The target is a pyridoxamine 5'-phosphate oxidase family protein from Actinoplanes tereljensis.

Target sequence: MLLYSRPGKAKLRHIAGNPRVSLTLDVTDIGRNIVRVEGTAVQDGDQLPAHLQPDYLAKYTERIAAMFGSAEQFAALFSAAVVITPSRLYT

Starting binder: QELEIREDGVLVRLPDGRVVNVYYGFASPEELRRHAPRIRRAARRAYRDGGIRNVFLASEELADFALN

Computed backbone of the complex, before any changes:
Amino acid sequence: MLLYSRPGKAKLRHIAGNPRVSLTLDVTDIGRNIVRVEGTAVQDGDQLPAHLQPDYLAKYTERIAAMFGSAEQFAALFSAAVVITPSRLYT
Amino acid sequence: QELEIREDGVLVRLPDGRVVNVYYGFASPEELRRHAPRIRRAARRAYRDGGIRNVFLASEELADFALN
Repeated sequence: MLLYSRPGKAKLRHIAGNPRVSLTLDVTDIGRNIVRVEGTAVQDGDQLPAHLQPDYLAKYTERIAAMFGSAEQFAALFSAAVVITPSRLYT
Repeated sequence: QELEIREDGVLVRLPDGRVVNVYYGFASPEELRRHAPRIRRAARRAYRDGGIRNVFLASEELADFALN
């Protein structure tokens, strides 16, 4: 799973020091159908920037454009790629 | 349990004194306070089940495509 963050944020230092993470997805926004994923988060400098990631853009391009104007502008700001490798799923 | 909203995350202090960091995409402080029960619950479960101290929350209201 691929996410992008602003560089220099505390979350990047925290996962570098402790890479075990949990991702909680609340599919209803009322807390009834929560999917939790445990895994390892690593900042990966070899990832393409967000505006050159076709699967990422296919999911998010409309929301990115609404908030940032373009995928290029988003990628310039959110340049830290974080890869989460799942190890356990809770349903 | 105490919840402290920071610039780039939420800090949750559990009853035993342990601290869990909860991260999200984009949300105002008011939105985060409205979701405080979820944030505390996510932190408590992640710590209890796996000793995890870094939690990412993803939902439509919390803007799930990026980590601000």

All structures and binding outcomes here were computed, and none was checked by experiment.

The first variant, with the binder substitutions Arg45 to Glu, Ser59 to His and Asn68 to Leu, was predicted to bind about as avidly as the starting design. Glu45 formed a salt bridge with target Arg36, and His59 packed against target Asp26. Leu68 traded hydrogen bonds to target Arg6 and Lys11 for contacts with target Met1 and Tyr60, while binder Ala66 lost its packing. Gains and losses may have cancelled, and the starting design stayed as the parent.

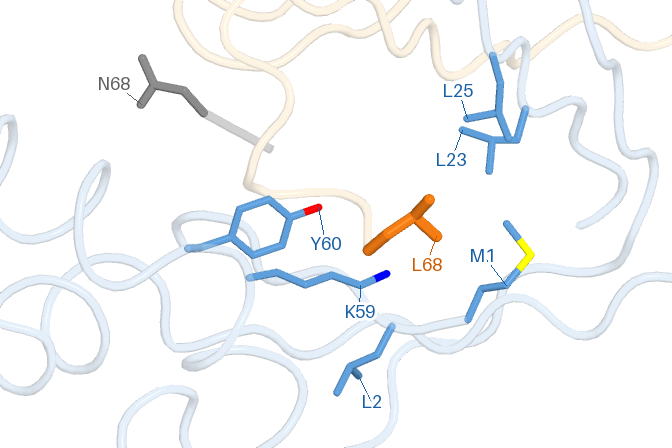
Asn68 to Leu near target Met1 and Tyr60, with the old binder overlaid on the new pose, the old side chain gray, the new one orange and target residues blue. Dashes in these pictures mark polar contacts in a single prediction; the text goes by what most predictions agree on, which may be fewer bonds.

With Gly9 to Glu, Phe26 to Leu and Ser59 to His, predicted affinity increased, and this became the parent. In its loop, Leu26 kept hydrophobic contact with target Phe68 and Phe78 but let go of target Met67. Glu9 and His59 only grazed the target. Elsewhere, binder Asp49 reached target Tyr90 and binder Phe56 reached target Ile15. That may have helped, but no single substitution could be credited.

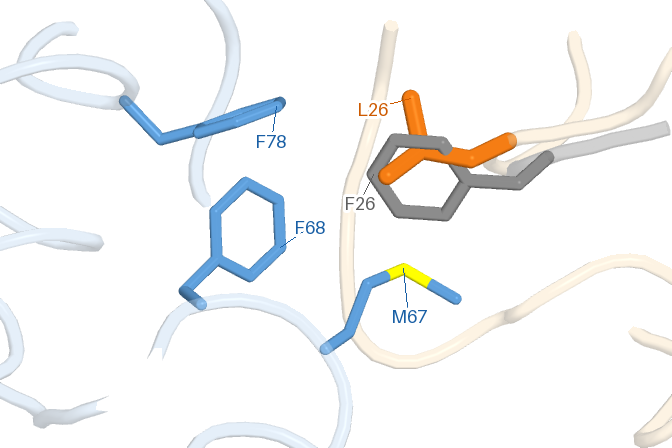
Phe26 to Leu beside target Met67, Phe68 and Phe78.

My read on Arg45 to Glu, Gly50 to Ser and Phe56 to Ile was probably no real difference in affinity. Glu45, on the binder's helix, turned a like-charge pairing with target Arg36 into a salt bridge, and Ser50 hydrogen bonded to target Glu38. Ile56 kept the backbone pairing between the binder and target strands but lost target Ile15, Val21 and Ile84, possibly offsetting the polar gains.

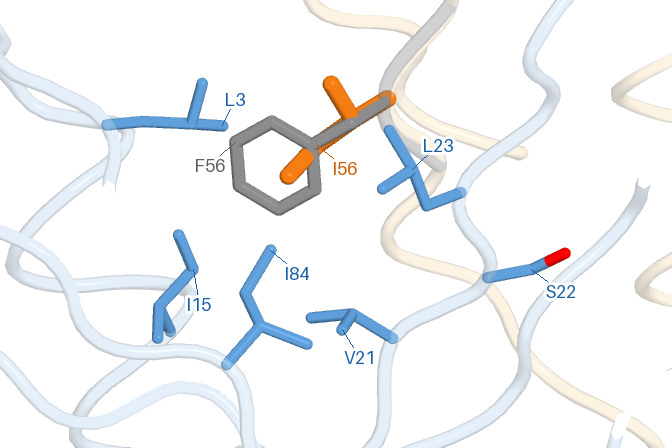
Phe56 to Ile among target Leu3, Ile15, Val21, Leu23 and Ile84.

The variant with Asp8 to Gly, Asn21 to Ser and Gly50 to Tyr was predicted to bind far less strongly than the parent. Gly8 gave up a salt bridge with target Lys11 and packing against target Lys9, while position 21 remained marginal. Tyr50 lay against target Glu38 and Tyr90, and binder Asp49 lost that same tyrosine, so the ring may have displaced a useful contact.

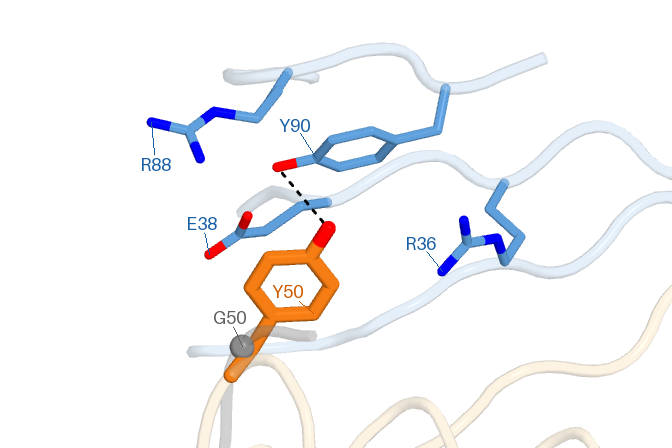
Gly50 to Tyr near target Glu38 and Tyr90.

The modeled complex suggested that Arg41 to Glu, Ala58 to Asn and Leu67 to Val left binding about unchanged. Binder Arg41 had only brushed the target, so Glu41 had little to lose. Asn58 dropped the backbone bond to target Asp26 but kept the one to target Thr24. Val67 still packed on target Leu3 and Lys11, though it lost its backbone pairing with target Tyr4.

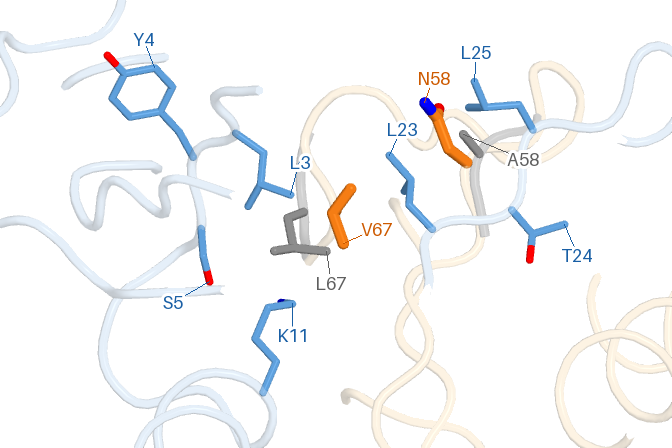
Leu67 to Val and Ala58 to Asn near target Leu3, Lys11, Thr24 and Leu25.

As a result of Arg41 to Lys, Ile52 to Asp and Phe56 to Leu, predicted affinity fell sharply. No reliable binding pose emerged, leaving only the old contacts to reason from. Binder Ile52 had lain across target Arg20, Val21, Ser22 and Glu38, where aspartate would remove hydrophobic surface and put a negative charge near the glutamate. Leu56 would also offer less packing surface than the ring.

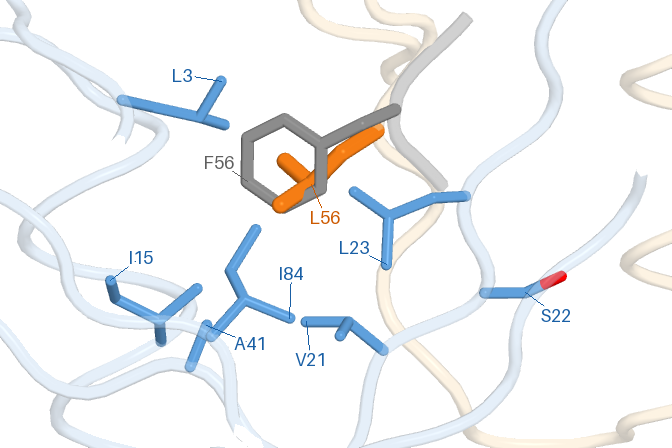
Phe56 to Leu with target Ile15, Val21, Leu23 and Ile84.

The binder with Asp8 to Asn, Arg41 to Lys and Gly50 to Arg was expected to bind less avidly than the parent. Asn8 hydrogen bonded to target Lys9 but lost the salt bridge to target Lys11, and Lys41 stayed peripheral. Arg50 paired with target Glu38, at the price of sitting near the positive charges of target Arg20 and Arg88. Binder Asp49 again lost target Tyr90.

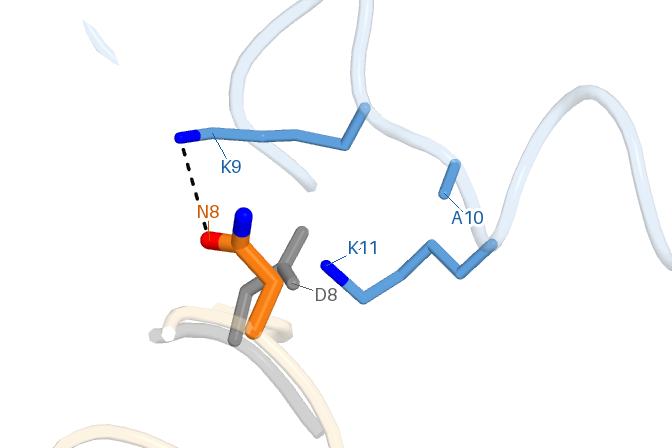
Asp8 to Asn beside target Lys9, Ala10 and Lys11.

With Arg45 to Glu, Gly50 to Ser and Asn68 to Leu, predicted affinity rose, and this variant became the parent. Glu45 hardly contacted target Arg36, but the like-charge pairing was gone. Ser50 hydrogen bonded to target Glu38, and the terminal Leu68 packed against target Tyr60 in place of a backbone bond to target Lys11. The first two substitutions had only broken even alongside Ile56, so keeping Phe56, adding Leu68 or both probably mattered.

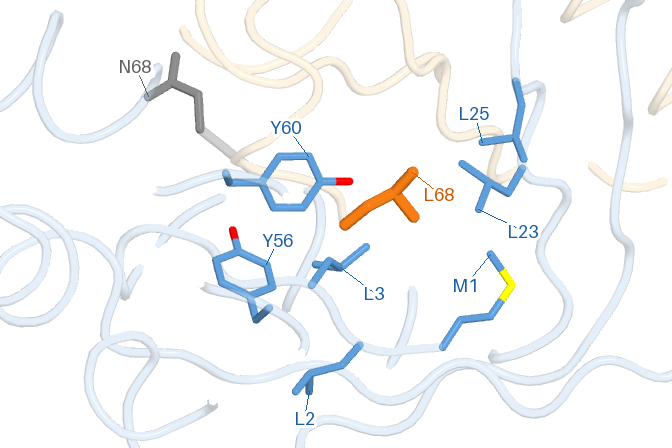
Asn68 to Leu near target Tyr60, with the old binder overlaid on the new pose.

My read on Glu31 to Val, Arg53 to Gln and Phe56 to Ile was a probable loss in affinity. Binder positions 31 and 53 had little or no target contact before or after. Ile56 held on to target Leu3 and Leu23 but no longer reached target Lys11, Ile15 or Val21, making the smaller side chain the likeliest cause.

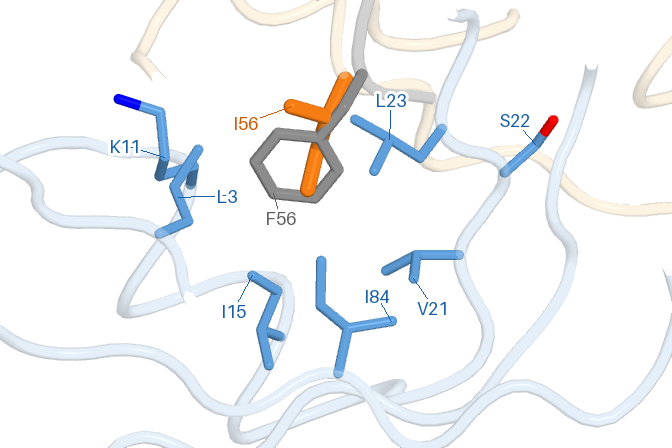
Phe56 to Ile among target Leu3, Lys11, Ile15, Val21 and Leu23.

The Ala42 to Ser, Ala58 to His and Leu67 to His variant was predicted to bind less strongly than the parent. Both histidines added contacts, His58 with target Met1 and His67 with target Tyr4, Ser5 and Lys11. However, Ser42 and the unchanged binder Leu57 both stopped packing on target Thr24, and I suspect that nonpolar cover was worth more.

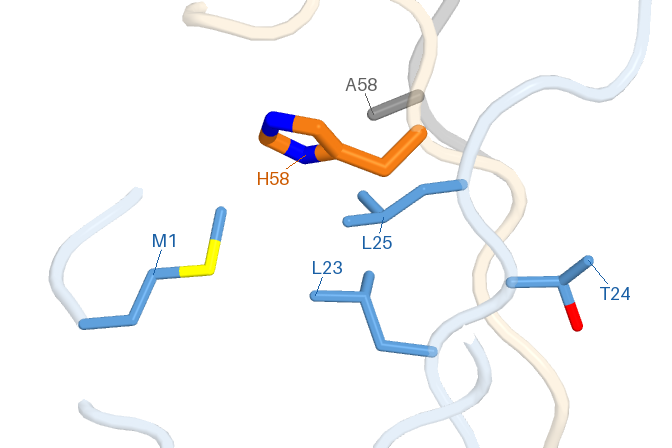
Ala58 to His near target Met1, Thr24 and Leu25.

Modeling suggested that Leu57 to Gln, Ala58 to Leu and Leu68 to Tyr loosened binding. Gln57 still lay on target Thr24, Leu58 additionally reached target Leu23, and Tyr68 added target Met1. Those local contacts did not explain the decline. Binder Arg38 and Ala42 lost packing on target Asp26 and Thr24, respectively, hinting that the helix sat less snugly.

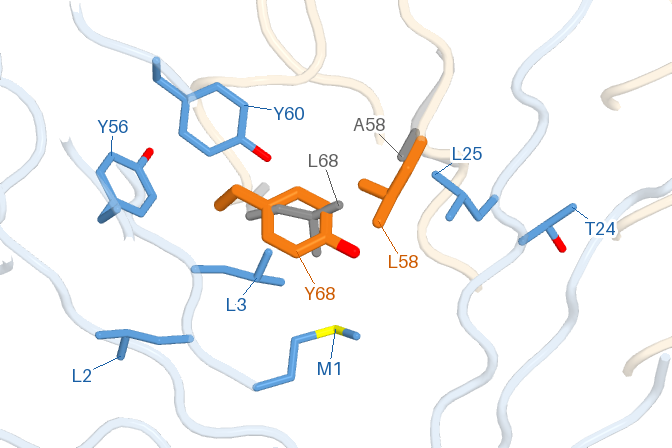
Leu68 to Tyr and Ala58 to Leu near target Met1, Leu25 and Tyr60.

As a result of Tyr24 to His, Arg38 to Tyr and Phe56 to Tyr, computed affinity dropped steeply. Position 24 remained marginal. Tyr38 packed on the target but forfeited the salt bridge to target Asp26 and the hydrogen bond to the backbone of target Thr28. Tyr56 lost target Lys11 and Ile15 and brought a hydroxyl into a largely hydrophobic site. Either tyrosine could have been costly.

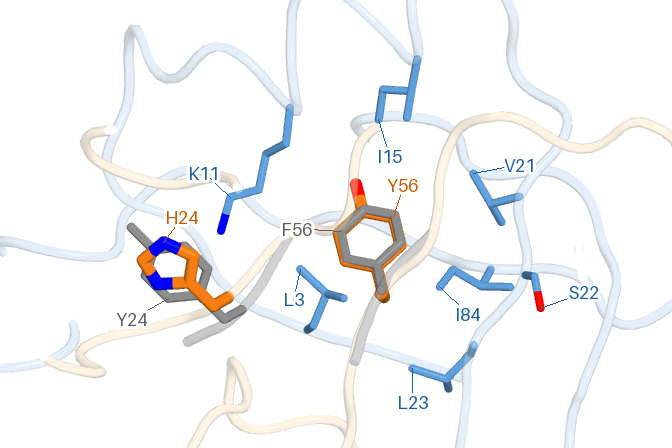
Phe56 to Tyr and Tyr24 to His near target Lys11, Ile15, Val21 and Leu23.

The binder with Ala42 to Gly, Leu57 to Ala and Phe65 to Val was expected to bind far less avidly than the parent. Gly42 and Ala57 largely uncovered target Thr24. Binder Phe65 had nestled among target Tyr60, Arg63, Ile64, Met67, Phe68 and Phe74, whereas Val65 reached only Tyr60 and Arg63. Emptying that mostly hydrophobic site was plausibly a major cost.

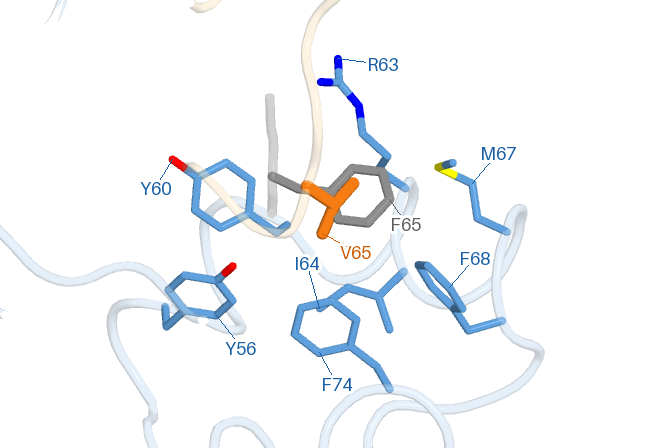
Phe65 to Val among target Tyr60, Arg63, Ile64, Met67, Phe68 and Phe74.

With Tyr24 to Lys, Phe56 to Tyr and Leu67 to Ser, predicted affinity decreased greatly, and the complex could not be modeled with confidence. Lys24 would put a positive charge near target Lys11, while Tyr56 and Ser67 would add hydroxyls where nonpolar side chains had both packed on target Leu3.

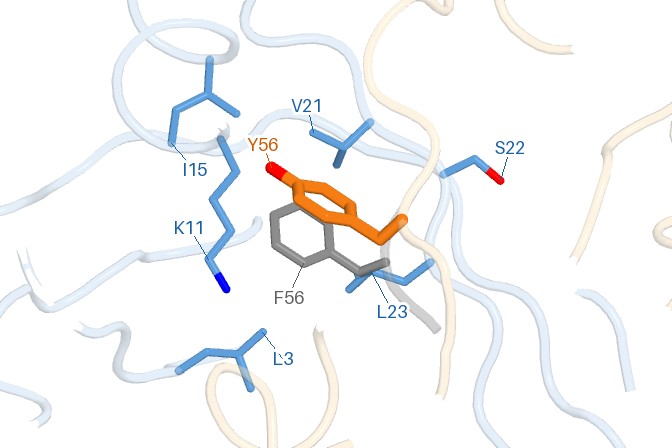
Phe56 to Tyr with target Leu3, Lys11, Ile15 and Leu23.

My read on Asp49 to Glu, Glu61 to Val and Leu68 to Tyr was that affinity probably fell. Val61 removed a like-charge pairing with target Asp29, but the longer Glu49 lost the salt bridge to target Arg36. Tyr68 exchanged packing on target Tyr60 for a backbone bond to target Lys59. Those losses apparently outweighed the charge relief.

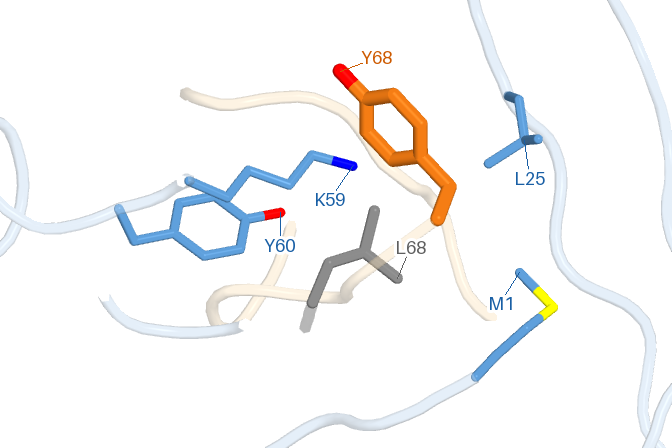
Leu68 to Tyr near target Lys59 and Tyr60, with the old binder overlaid on the new pose.

The Asn21 to His, Glu61 to Leu and Ala66 to Gln variant was predicted to bind about as strongly as the parent. His21 gained packing and a hydrogen bond with target His14, and Leu61 removed the like charge near target Asp29. Against that, Gln66 lost target Phe78 and several other packing contacts slipped, which may have evened things out.

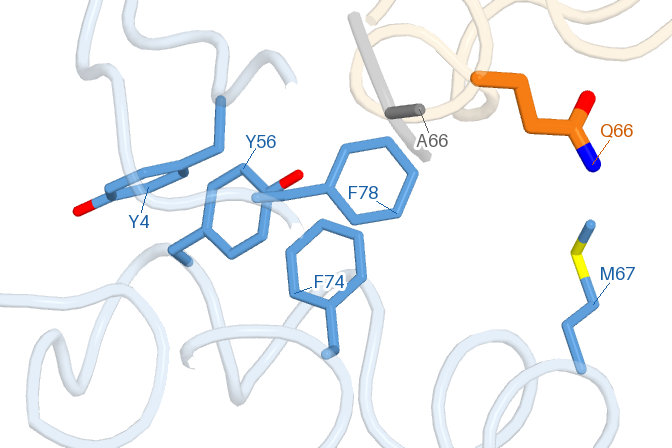
Ala66 to Gln near target Phe74 and Phe78.

The model suggested that Leu26 to Met, Ile52 to Leu and Phe56 to Thr greatly loosened binding, and it gave no trustworthy pose. The first two were chemically conservative, though shape could matter. My main suspect was Thr56, small and polar where a ring had spanned target Leu3, Lys11, Ile15, Val21 and Leu23.

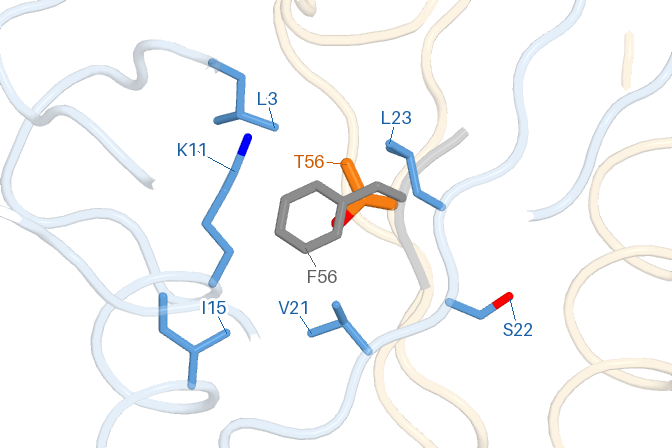
Phe56 to Thr with target Leu3, Ile15, Val21 and Leu23.

After Leu26 to Trp, Leu67 to Ile and Leu68 to Val, predicted affinity roughly held. Trp26 kept target Phe68 and Phe78 and added target Arg6 and Met67. Ile67 and Val68 lost their packing on target Leu3 and Tyr60, so the larger ring may have compensated for a looser tail.

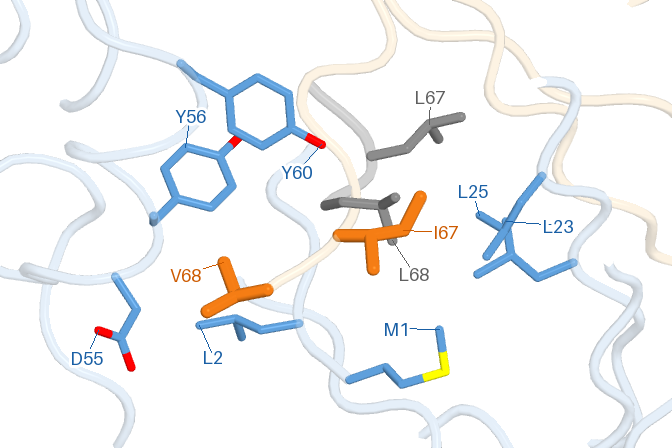
Leu68 to Val and Leu67 to Ile near target Met1, Leu2 and Tyr60, with the old binder overlaid on the new pose.

The best design was therefore the parent carrying Gly9 to Glu, Phe26 to Leu, Arg45 to Glu, Gly50 to Ser, Ser59 to His and Asn68 to Leu. It was predicted to bind far better than the start, with a confidently modeled interface.

Final binder: QELEIREDEVLVRLPDGRVVNVYYGLASPEELRRHAPRIRRAAREAYRDSGIRNVFLAHEELADFALL

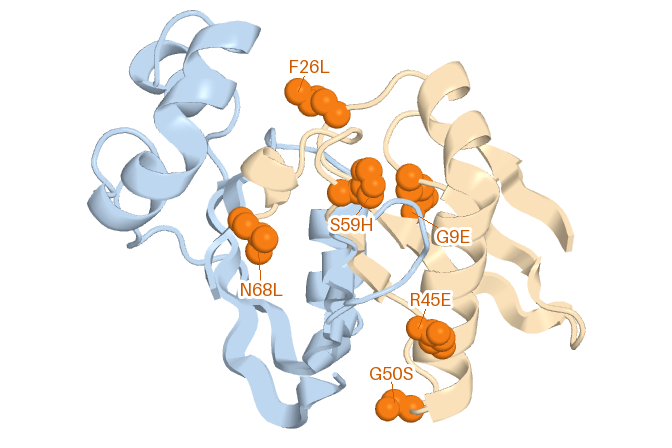
The final complex, with the target pale blue, the binder pale orange and side chains that differ from the start as orange spheres.

The predictions favored a binder strand whose Asn54, Phe56 and Ala58 paired with the backbone of target Ser22, Thr24 and Asp26. Around it, they favored phenylalanine at binder positions 56 and 65 for the two hydrophobic sites, Ile52 across the target's strands, and nonpolar Ala42 and Leu57 over target Thr24. Binder position 26 accepted leucine or an aromatic against target Phe68 and Phe78, and leucines suited 67 and 68.

The favored polar contacts were binder Arg38 with target Asp26, binder Asp49 with target Arg36, binder Ser50 with target Glu38, and binder Asp8 by target Lys9 and Lys11. Since substitutions always came in groups, the warnings are inferences, but the predictions argued against shrinking either phenylalanine, adding polarity at binder 52 or 56, bulk at 50, tyrosine at 68, and positive charge facing target Arg36.